Student: The target is ADP-ribose pyrophosphatase YjhB, a NUDIX enzyme from Bacillota.

Target sequence: MDYIKVMRELIGDRPLLLVGTIVIAFKDDMILLQKRADIGVWGYPGGYMEIGETTEESAKREFKEETGLIANDIKLYGAFAGENRHYTYPNGHEVYCTDIVYTCFDFSQSDNAHDDEVTEVKWFPLNNLPKNIASSQKDIIEKFILEYRK

Starting minibinder: GKEREELLEKVRKILSKHLKNENVFDNAFGQAEDLVEENPNDTLKDLAEKVVKLMEAHDKYYAEEYGGGGAEAMLEDLRKLAASQ

Backbone model:
């Protein structure tokens, strides 16, 4: 079921509230980011919750699908919402995203092939992050860096 | 240089005309800035054409992932800019 299409038909131009899940995978002072091949924007591995999932299930599923890695132990890091995650597209449709963010320090290789056609996945040192990080995810990464260094 | 800064200003004006949401605009324009910076040997025409392709990918992505879209007028303005280089 295409939840977004169904909801848009029901609510018209009214704002749609979506829930996303994100994994901050961290090792050796590096974080794992992905760049979607179609838009060239770096961001955390993540995506929208599907109907019936827990936030942990969604986070692990998206992480595996996008990176080819299994997040073995995730911890709730925080929830990020509000105007910084408000998007109005040229067709007038509005979305507010709430991101449920997990950290992960323990991961293993999946049997599933990573789909390089969809995403590029790369480890970045915290002191040399790419400039083209999605605007809604910059605050998450800044908060993580600040808290990690404490 | 000056010519690349002038190209980016023309891109900024087109994007700001069509992308009224600050987050959508900032993300799109920031990527155009990075594209120009990351391709120091490209001509202005090459850069402008890459900006068109970048924004086409954005429109398709937003339509598929968020139910957004509707950037046809913006893309046409950007194609005219590229053709003029």
């Amino acid at each position: 079921m295409d939840y977004i299409k169904v909801m848009r038909e029901l609510i018209g131009d009214r704002p749609l509230l979506l829930v996303g899940t994100i994994v901050i995978a961290f090792k050796d002072d590096m974080i794992l980011l992905q760049k979607r091949a179609d838009i060239g924007v770096w961001g955390y591995p993540g995506g929208y919750m599907e109907i019936g999932e827990t936030t942990e299930e969604s986070a692990k599923r998206e992480f595996k699908e996008e990176t080819g890695l299994i997040a073995n132990d995730i911890k709730l890091y925080g929830a990020f919402a509000g105007e910084n995650r408000h998007y109005t597209y040229p067709n007038g449709h509005e979305v507010y995203c709430t991101d449920i963010v997990y950290t992960c320090f323990d991961f293993s290789q999946s049997d599933n092939a990573h789909d390089d056609e969809v995403t590029e996945v790369k480890w970045f040192p915290l002191n040399n992050l790419p400039k083209n990080i999605a605007s809604s995810q910059k605050d998450i990464i800044e908060k993580f860096i600040l808290e990690y260094r404490k | 240089g000056k010519e690349r800064e002038e190209l980016l200003e023309k891109v900024r004006k087109i994007l700001s005309k069509h992308l009224k949401n600050e987050n959508v605009f900032d993300n799109a324009f920031g990527q155009a800035e990075d594209l120009v910076e990351e391709n120091p040997n490209d001509t202005l025409k090459d850069l402008a054409e890459k900006v068109v392709k970048l924004m086409e990918a954005h429109d398709k992505y937003y339509a598929e992932e968020y139910g957004g879209g509707g950037a046809e007028a913006m893309l046409e303005d950007l194609r005219k800019l590229a053709a003029s280089q």

Tutor: All structures here are predicted, and the outcomes are computed from them rather than measured.

Student: What happens with isoleucine in place of Tyr61 and methionine in place of Tyr62?

Tutor: Predicted affinity decreases. In the binder's third helix, Tyr61 rests against target Arg36, Asp38 and Ile39, and Tyr62 against target Tyr89. Losing those broad rings may hurt, but the variant has no reliable pose to inspect.

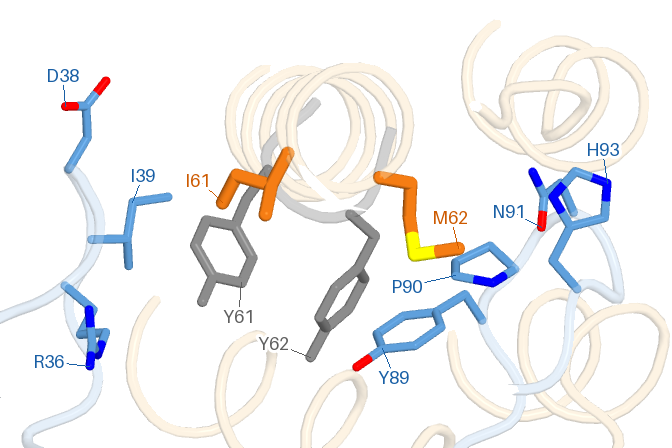
Isoleucine and methionine (orange) in place of Tyr61 and Tyr62 (gray), near target Arg36, Ile39 and Tyr89 (blue). These views use one predicted model apiece and draw its polar contacts as dashes; the text goes by what most predictions agree on, which may be fewer bonds.

Student: And serine in place of Glu37, with isoleucine in place of Tyr61?

Tutor: The modelled interaction gets weaker. Serine cannot keep Glu37's salt bridge to target Lys131, and the ring at 61 goes again. With placement uncertain, either could be responsible.

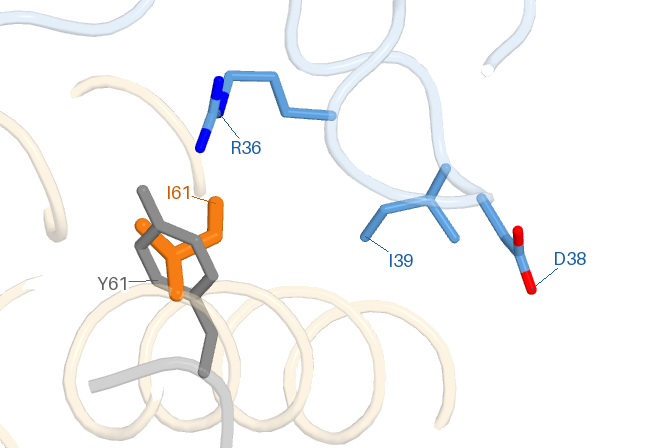
Isoleucine in place of Tyr61, near target Arg36, Asp38 and Ile39.

Student: Alanine in place of Tyr62, with histidine in place of Tyr66?

Tutor: Predicted affinity falls. Both tyrosines touch target Tyr89, and Tyr66 also meets target Tyr48. That aromatic cluster may be disturbed, though no dependable pose shows how.

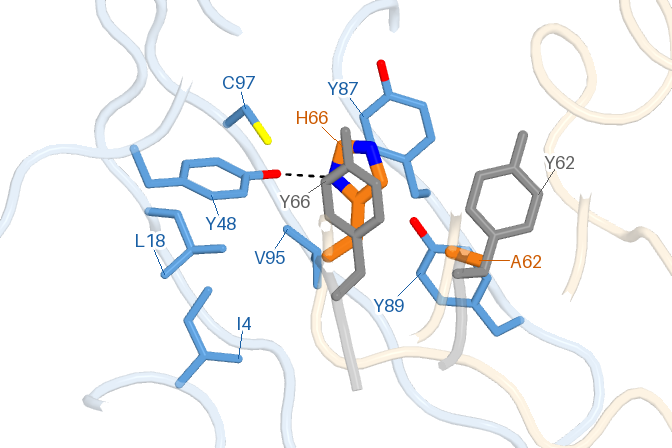
Alanine and histidine in place of Tyr62 and Tyr66, near target Tyr48 and Tyr89.

Student: What about serine in place of Asn23 and leucine in place of Ala57?

Tutor: The pair lowers predicted affinity. Asn23, in the second helix, hydrogen-bonds to the target backbone at Glu83, Asn84 and His86, while Ala57 makes little contact. Serine may be too short for those bonds, but its position is unresolved.

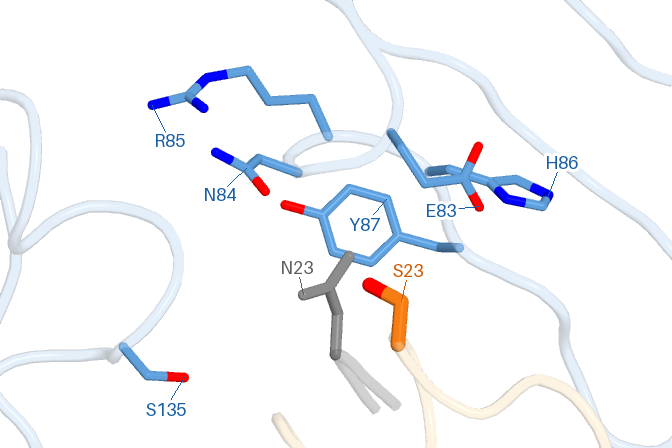
Serine in place of Asn23, near target Glu83, Asn84 and His86.

Student: Alanine in place of both Asn23 and Asp34?

Tutor: Again the modelled interaction weakens. No clear pose emerges, but methyl groups can reproduce neither Asn23's hydrogen bonds nor Asp34's bond to the backbone of target Asn132.

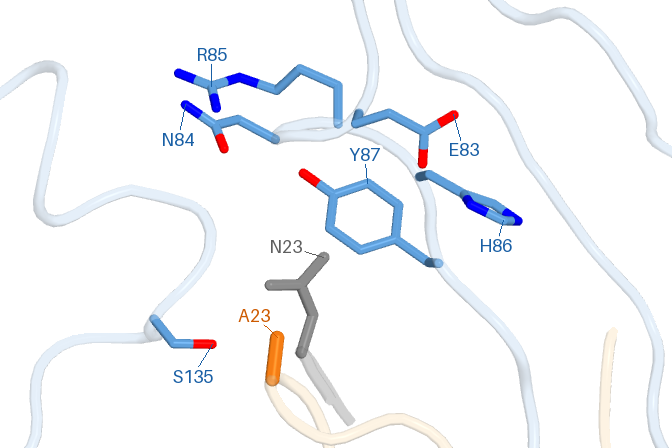
Alanine in place of Asn23, near target Asn84 and His86.

Student: Tryptophan in place of Glu65, with arginine in place of Gly70?

Tutor: Predicted affinity decreases. Glu65 only grazes target Ile4, and Gly70 target Pro90 and Asn91. These faint contacts don't explain the loss, and the variant's placement is doubtful.

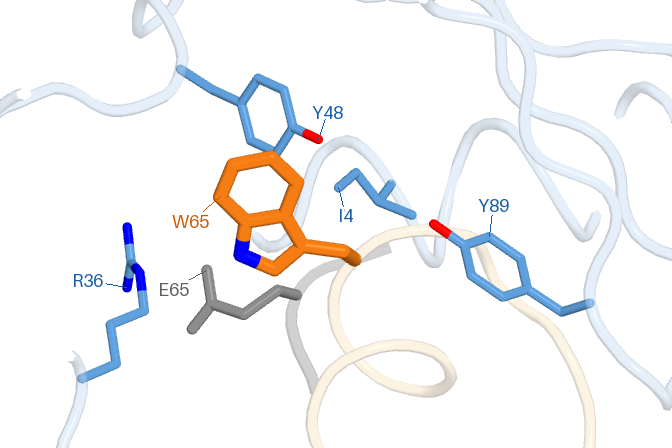
Tryptophan in place of Glu65, overlaid on the earlier pose near target Ile4 and Tyr48.

Student: How does isoleucine in place of Gly67 fare?

Tutor: It weakens the modelled interaction. This loop glycine's backbone hydrogen-bonds to target Asn91 and His93. A branched residue may resist the necessary bend, though there is no trustworthy pose to check.

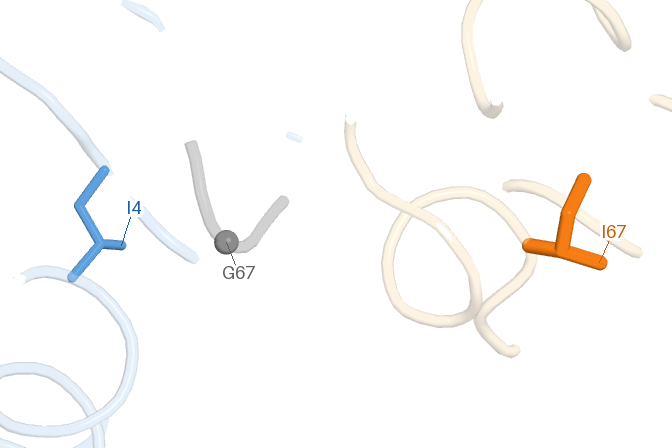
Isoleucine in place of Gly67, overlaid on the earlier pose near target Ile4.

Student: Leucine in place of Asn27?

Tutor: Predicted affinity drops, so the start remains the incumbent. Asn27 brushes target Val41, Ala134 and Ser135. Leucine cannot be placed reliably, but this spot may prefer a polar group.

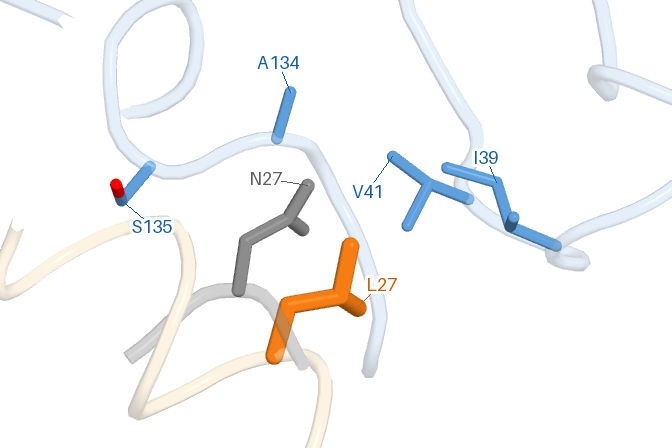
Leucine in place of Asn27, near target Val41, Ala134 and Ser135.

Student: What about histidine in place of Tyr66 alone?

Tutor: Predicted affinity increases greatly, making this the incumbent. Histidine keeps the packing against target Tyr48 and Tyr89 and adds hydrogen bonds to both, probably because its ring nitrogens suit their hydroxyls. Elsewhere, binder Asn23 gains contact with target Ser135 but loses its bond to Glu83, and binder Glu37's salt bridge goes.

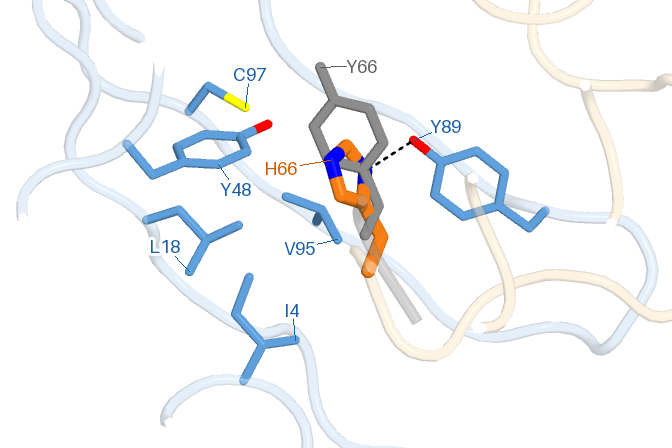
Histidine in place of Tyr66, near target Tyr48 and Tyr89.

Student: Asparagine in place of Gly69?

Tutor: The modelled interaction gets much weaker. Gly69 bonds backbone to backbone with target Asn91, perhaps in a geometry that needs glycine's flexibility. The variant's pose is uncertain.

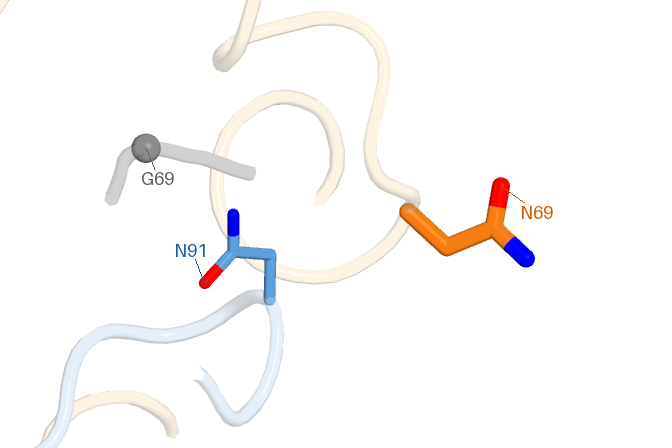
Asparagine in place of Gly69, overlaid on the earlier pose near target Asn91.

Student: Phenylalanine in place of both Leu19 and Tyr61?

Tutor: Predicted affinity falls steeply. Leu19, in a loop, lies against target Pro90, and Tyr61 against target Ile39. Added bulk at 19 or the missing hydroxyl at 61 could matter, but no convincing pose settles it.

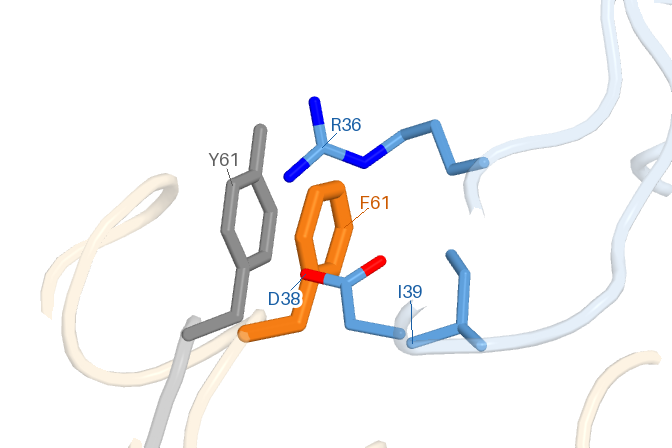
Phenylalanine in place of Tyr61, near target Arg36, Asp38 and Ile39.

Student: Serine in place of Gln31, with aspartate in place of Glu64?

Tutor: The modelled interaction gets stronger, and both substitutions are kept. Gln31 touches target Ile39 and Gly40, bonding to the former's backbone; serine sits against Gly40. Position 64 stays peripheral. Binder Leu54 now reaches target Ile39, and His66 target Tyr87 and Val95, suggesting a closer fit despite lost bonds to target Lys131 and Asn132.

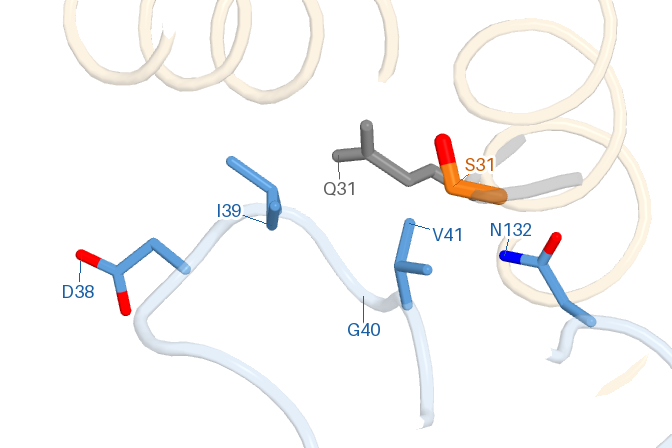
Serine in place of Gln31, near target Ile39 and Gly40.

Student: Valine in place of His18, with alanine in place of Asp34?

Tutor: Predicted affinity increases, giving a new incumbent. Glancing contacts become packing: valine, in the first helix, against target Pro90, and alanine against target Asn132. Compact nonpolar groups may fit better, though neither earns sole credit. Binder Leu19 and Gly68 lose contacts.

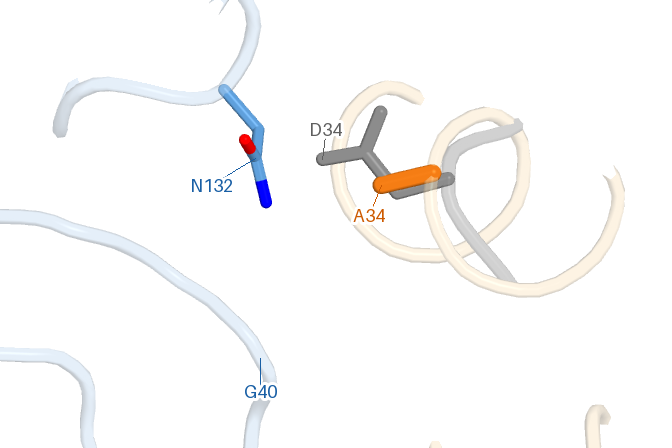
Alanine in place of Asp34, near target Gly40 and Asn132.

Student: What does histidine in place of Leu54 do?

Tutor: It greatly weakens the modelled interaction. Either side chain touches target Ile39, but the pose shifts: binder Val18 leaves target Pro90, and Asn21 loses target His86 and Tyr87. A polar ring probably matches isoleucine less well than leucine does.

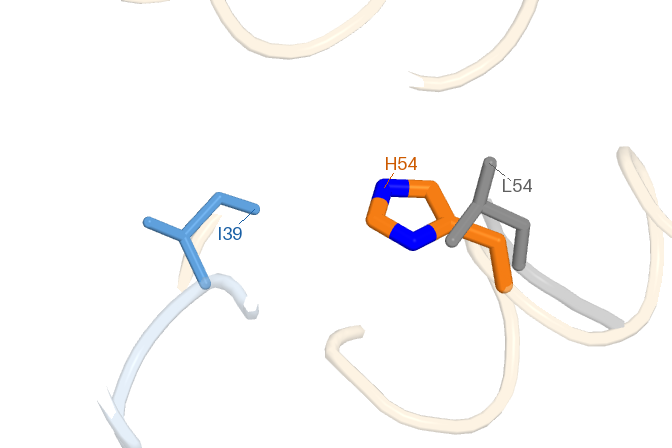
Histidine in place of Leu54, near target Ile39, with the old binder overlaid on the new pose.

Student: Alanine in place of Tyr62, by itself?

Tutor: Predicted affinity rises, and alanine is carried forward. It gives up target Tyr87 but still touches Tyr89. Binder Leu19 regains target Pro90, Gly68 bonds to target Asn91 again, and Gly67 swaps Asn91 for target Arg8. Less bulk may let the loop settle. Ala62 with His66 lowers the start's predicted affinity, so the intervening substitutions apparently matter.

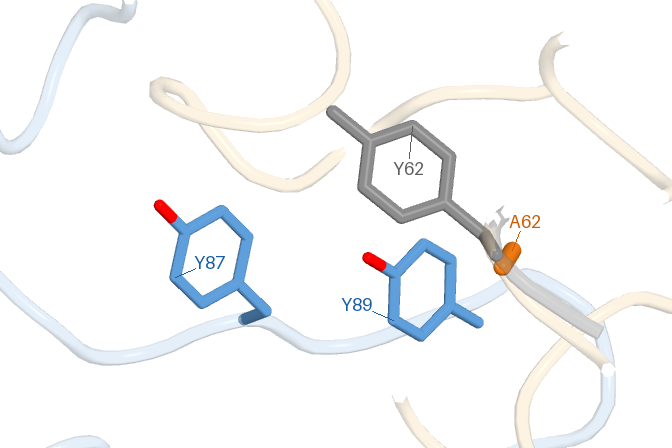
Alanine in place of Tyr62, near target Tyr87 and Tyr89.

Student: Serine in place of Tyr61, with aspartate in place of His66?

Tutor: The modelled interaction gets weaker. Serine hydrogen-bonds to target Arg36 but loses the ring's packing there and on Ile39. Aspartate gains a salt bridge to target Arg8 and bonds to His93, abandoning Tyr48 and Tyr89. The new polar contacts seemingly cannot compensate.

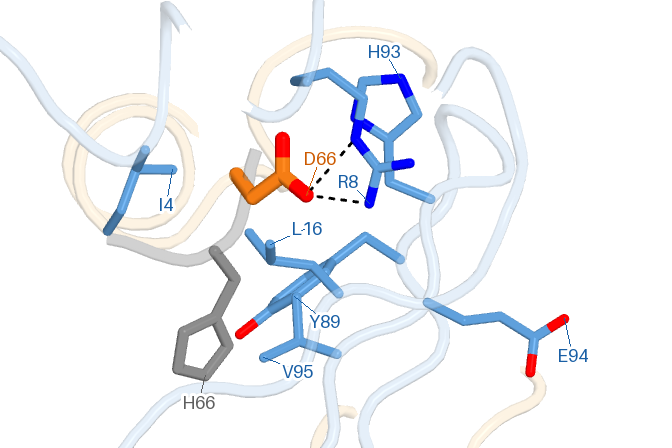
Aspartate in place of His66, near target Arg8, Tyr89 and His93.

Student: Proline in place of Val24, with tyrosine in place of Leu54?

Tutor: Predicted affinity decreases sharply. Proline retains target Tyr87 and Tyr89, and tyrosine spreads from target Ile39 onto Asp38 and Gly40, yet the binder's bonds to target Arg8 vanish. Proline may strain the helix, or tyrosine crowd the interface; this trial cannot separate them.

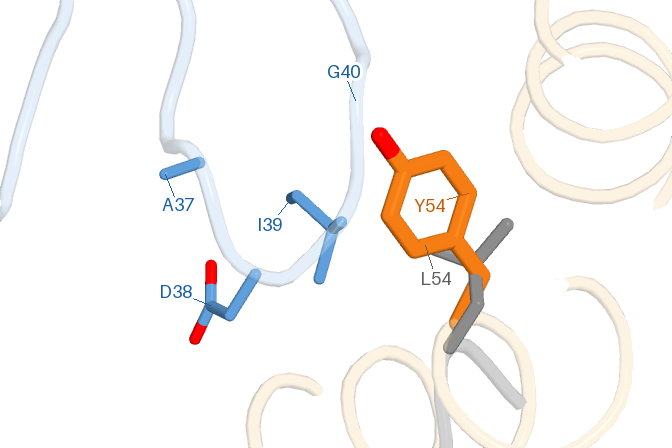
Tyrosine in place of Leu54, near target Asp38, Ile39 and Gly40.

Student: Valine in place of Ala57, with isoleucine in place of Gly68?

Tutor: The modelled interaction becomes far weaker. Valine touches target Ile39 as well as Asp38. Isoleucine trades glycine's bond to target Asn91 for packing along the neighboring strands, while binder His66 loses its Tyr48 packing and Tyr89 bond. The added bulk may displace better contacts.

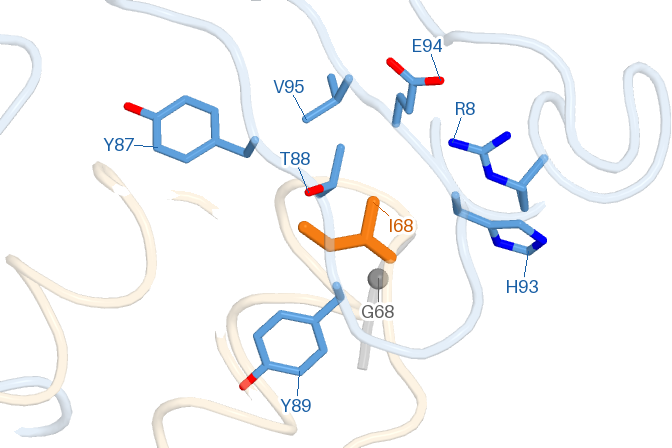
Isoleucine in place of Gly68, near target Tyr87, Tyr89 and His93.

Student: Which design ranks best overall?

Tutor: The one carrying Val18, Ser31, Ala34, Ala62, Asp64 and His66. Its predicted affinity is far above the start's, and its interface is confidently modelled.

Final sequence: GKEREELLEKVRKILSKVLKNENVFDNAFGSAEALVEENPNDTLKDLAEKVVKLMEAHDKYAADEHGGGGAEAMLEDLRKLAASQ

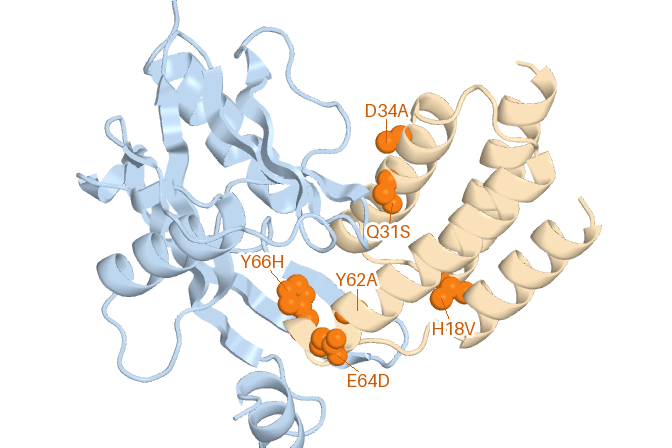
The final complex, with the target pale blue, the binder pale orange and substituted side chains as orange spheres.

Student: So what does this target want from a binder?

Tutor: The predictions favor histidine at 66, bonding to target Tyr48 and Tyr89, followed by glycines at 67 to 69, whose backbone engages target Arg8, Asn91 and His93. Binder Asn21 and Asn23 supply amides to the target backbone around His86. For packing, the best model uses Leu54 and Tyr61 on target Ile39, Val24 on target Tyr87 and Tyr89, and Val18 and Leu19 on target Pro90. Small residues suit 31 and 34, though the evidence comes from paired substitutions, and suit 62 in that setting.

The predictions disfavor larger residues in the glycine loop, histidine at 54 and leucine at 27. Less certainly, because other substitutions accompany them, they argue against tyrosine at 54, proline at 24, and replacing Asn23 or Tyr61.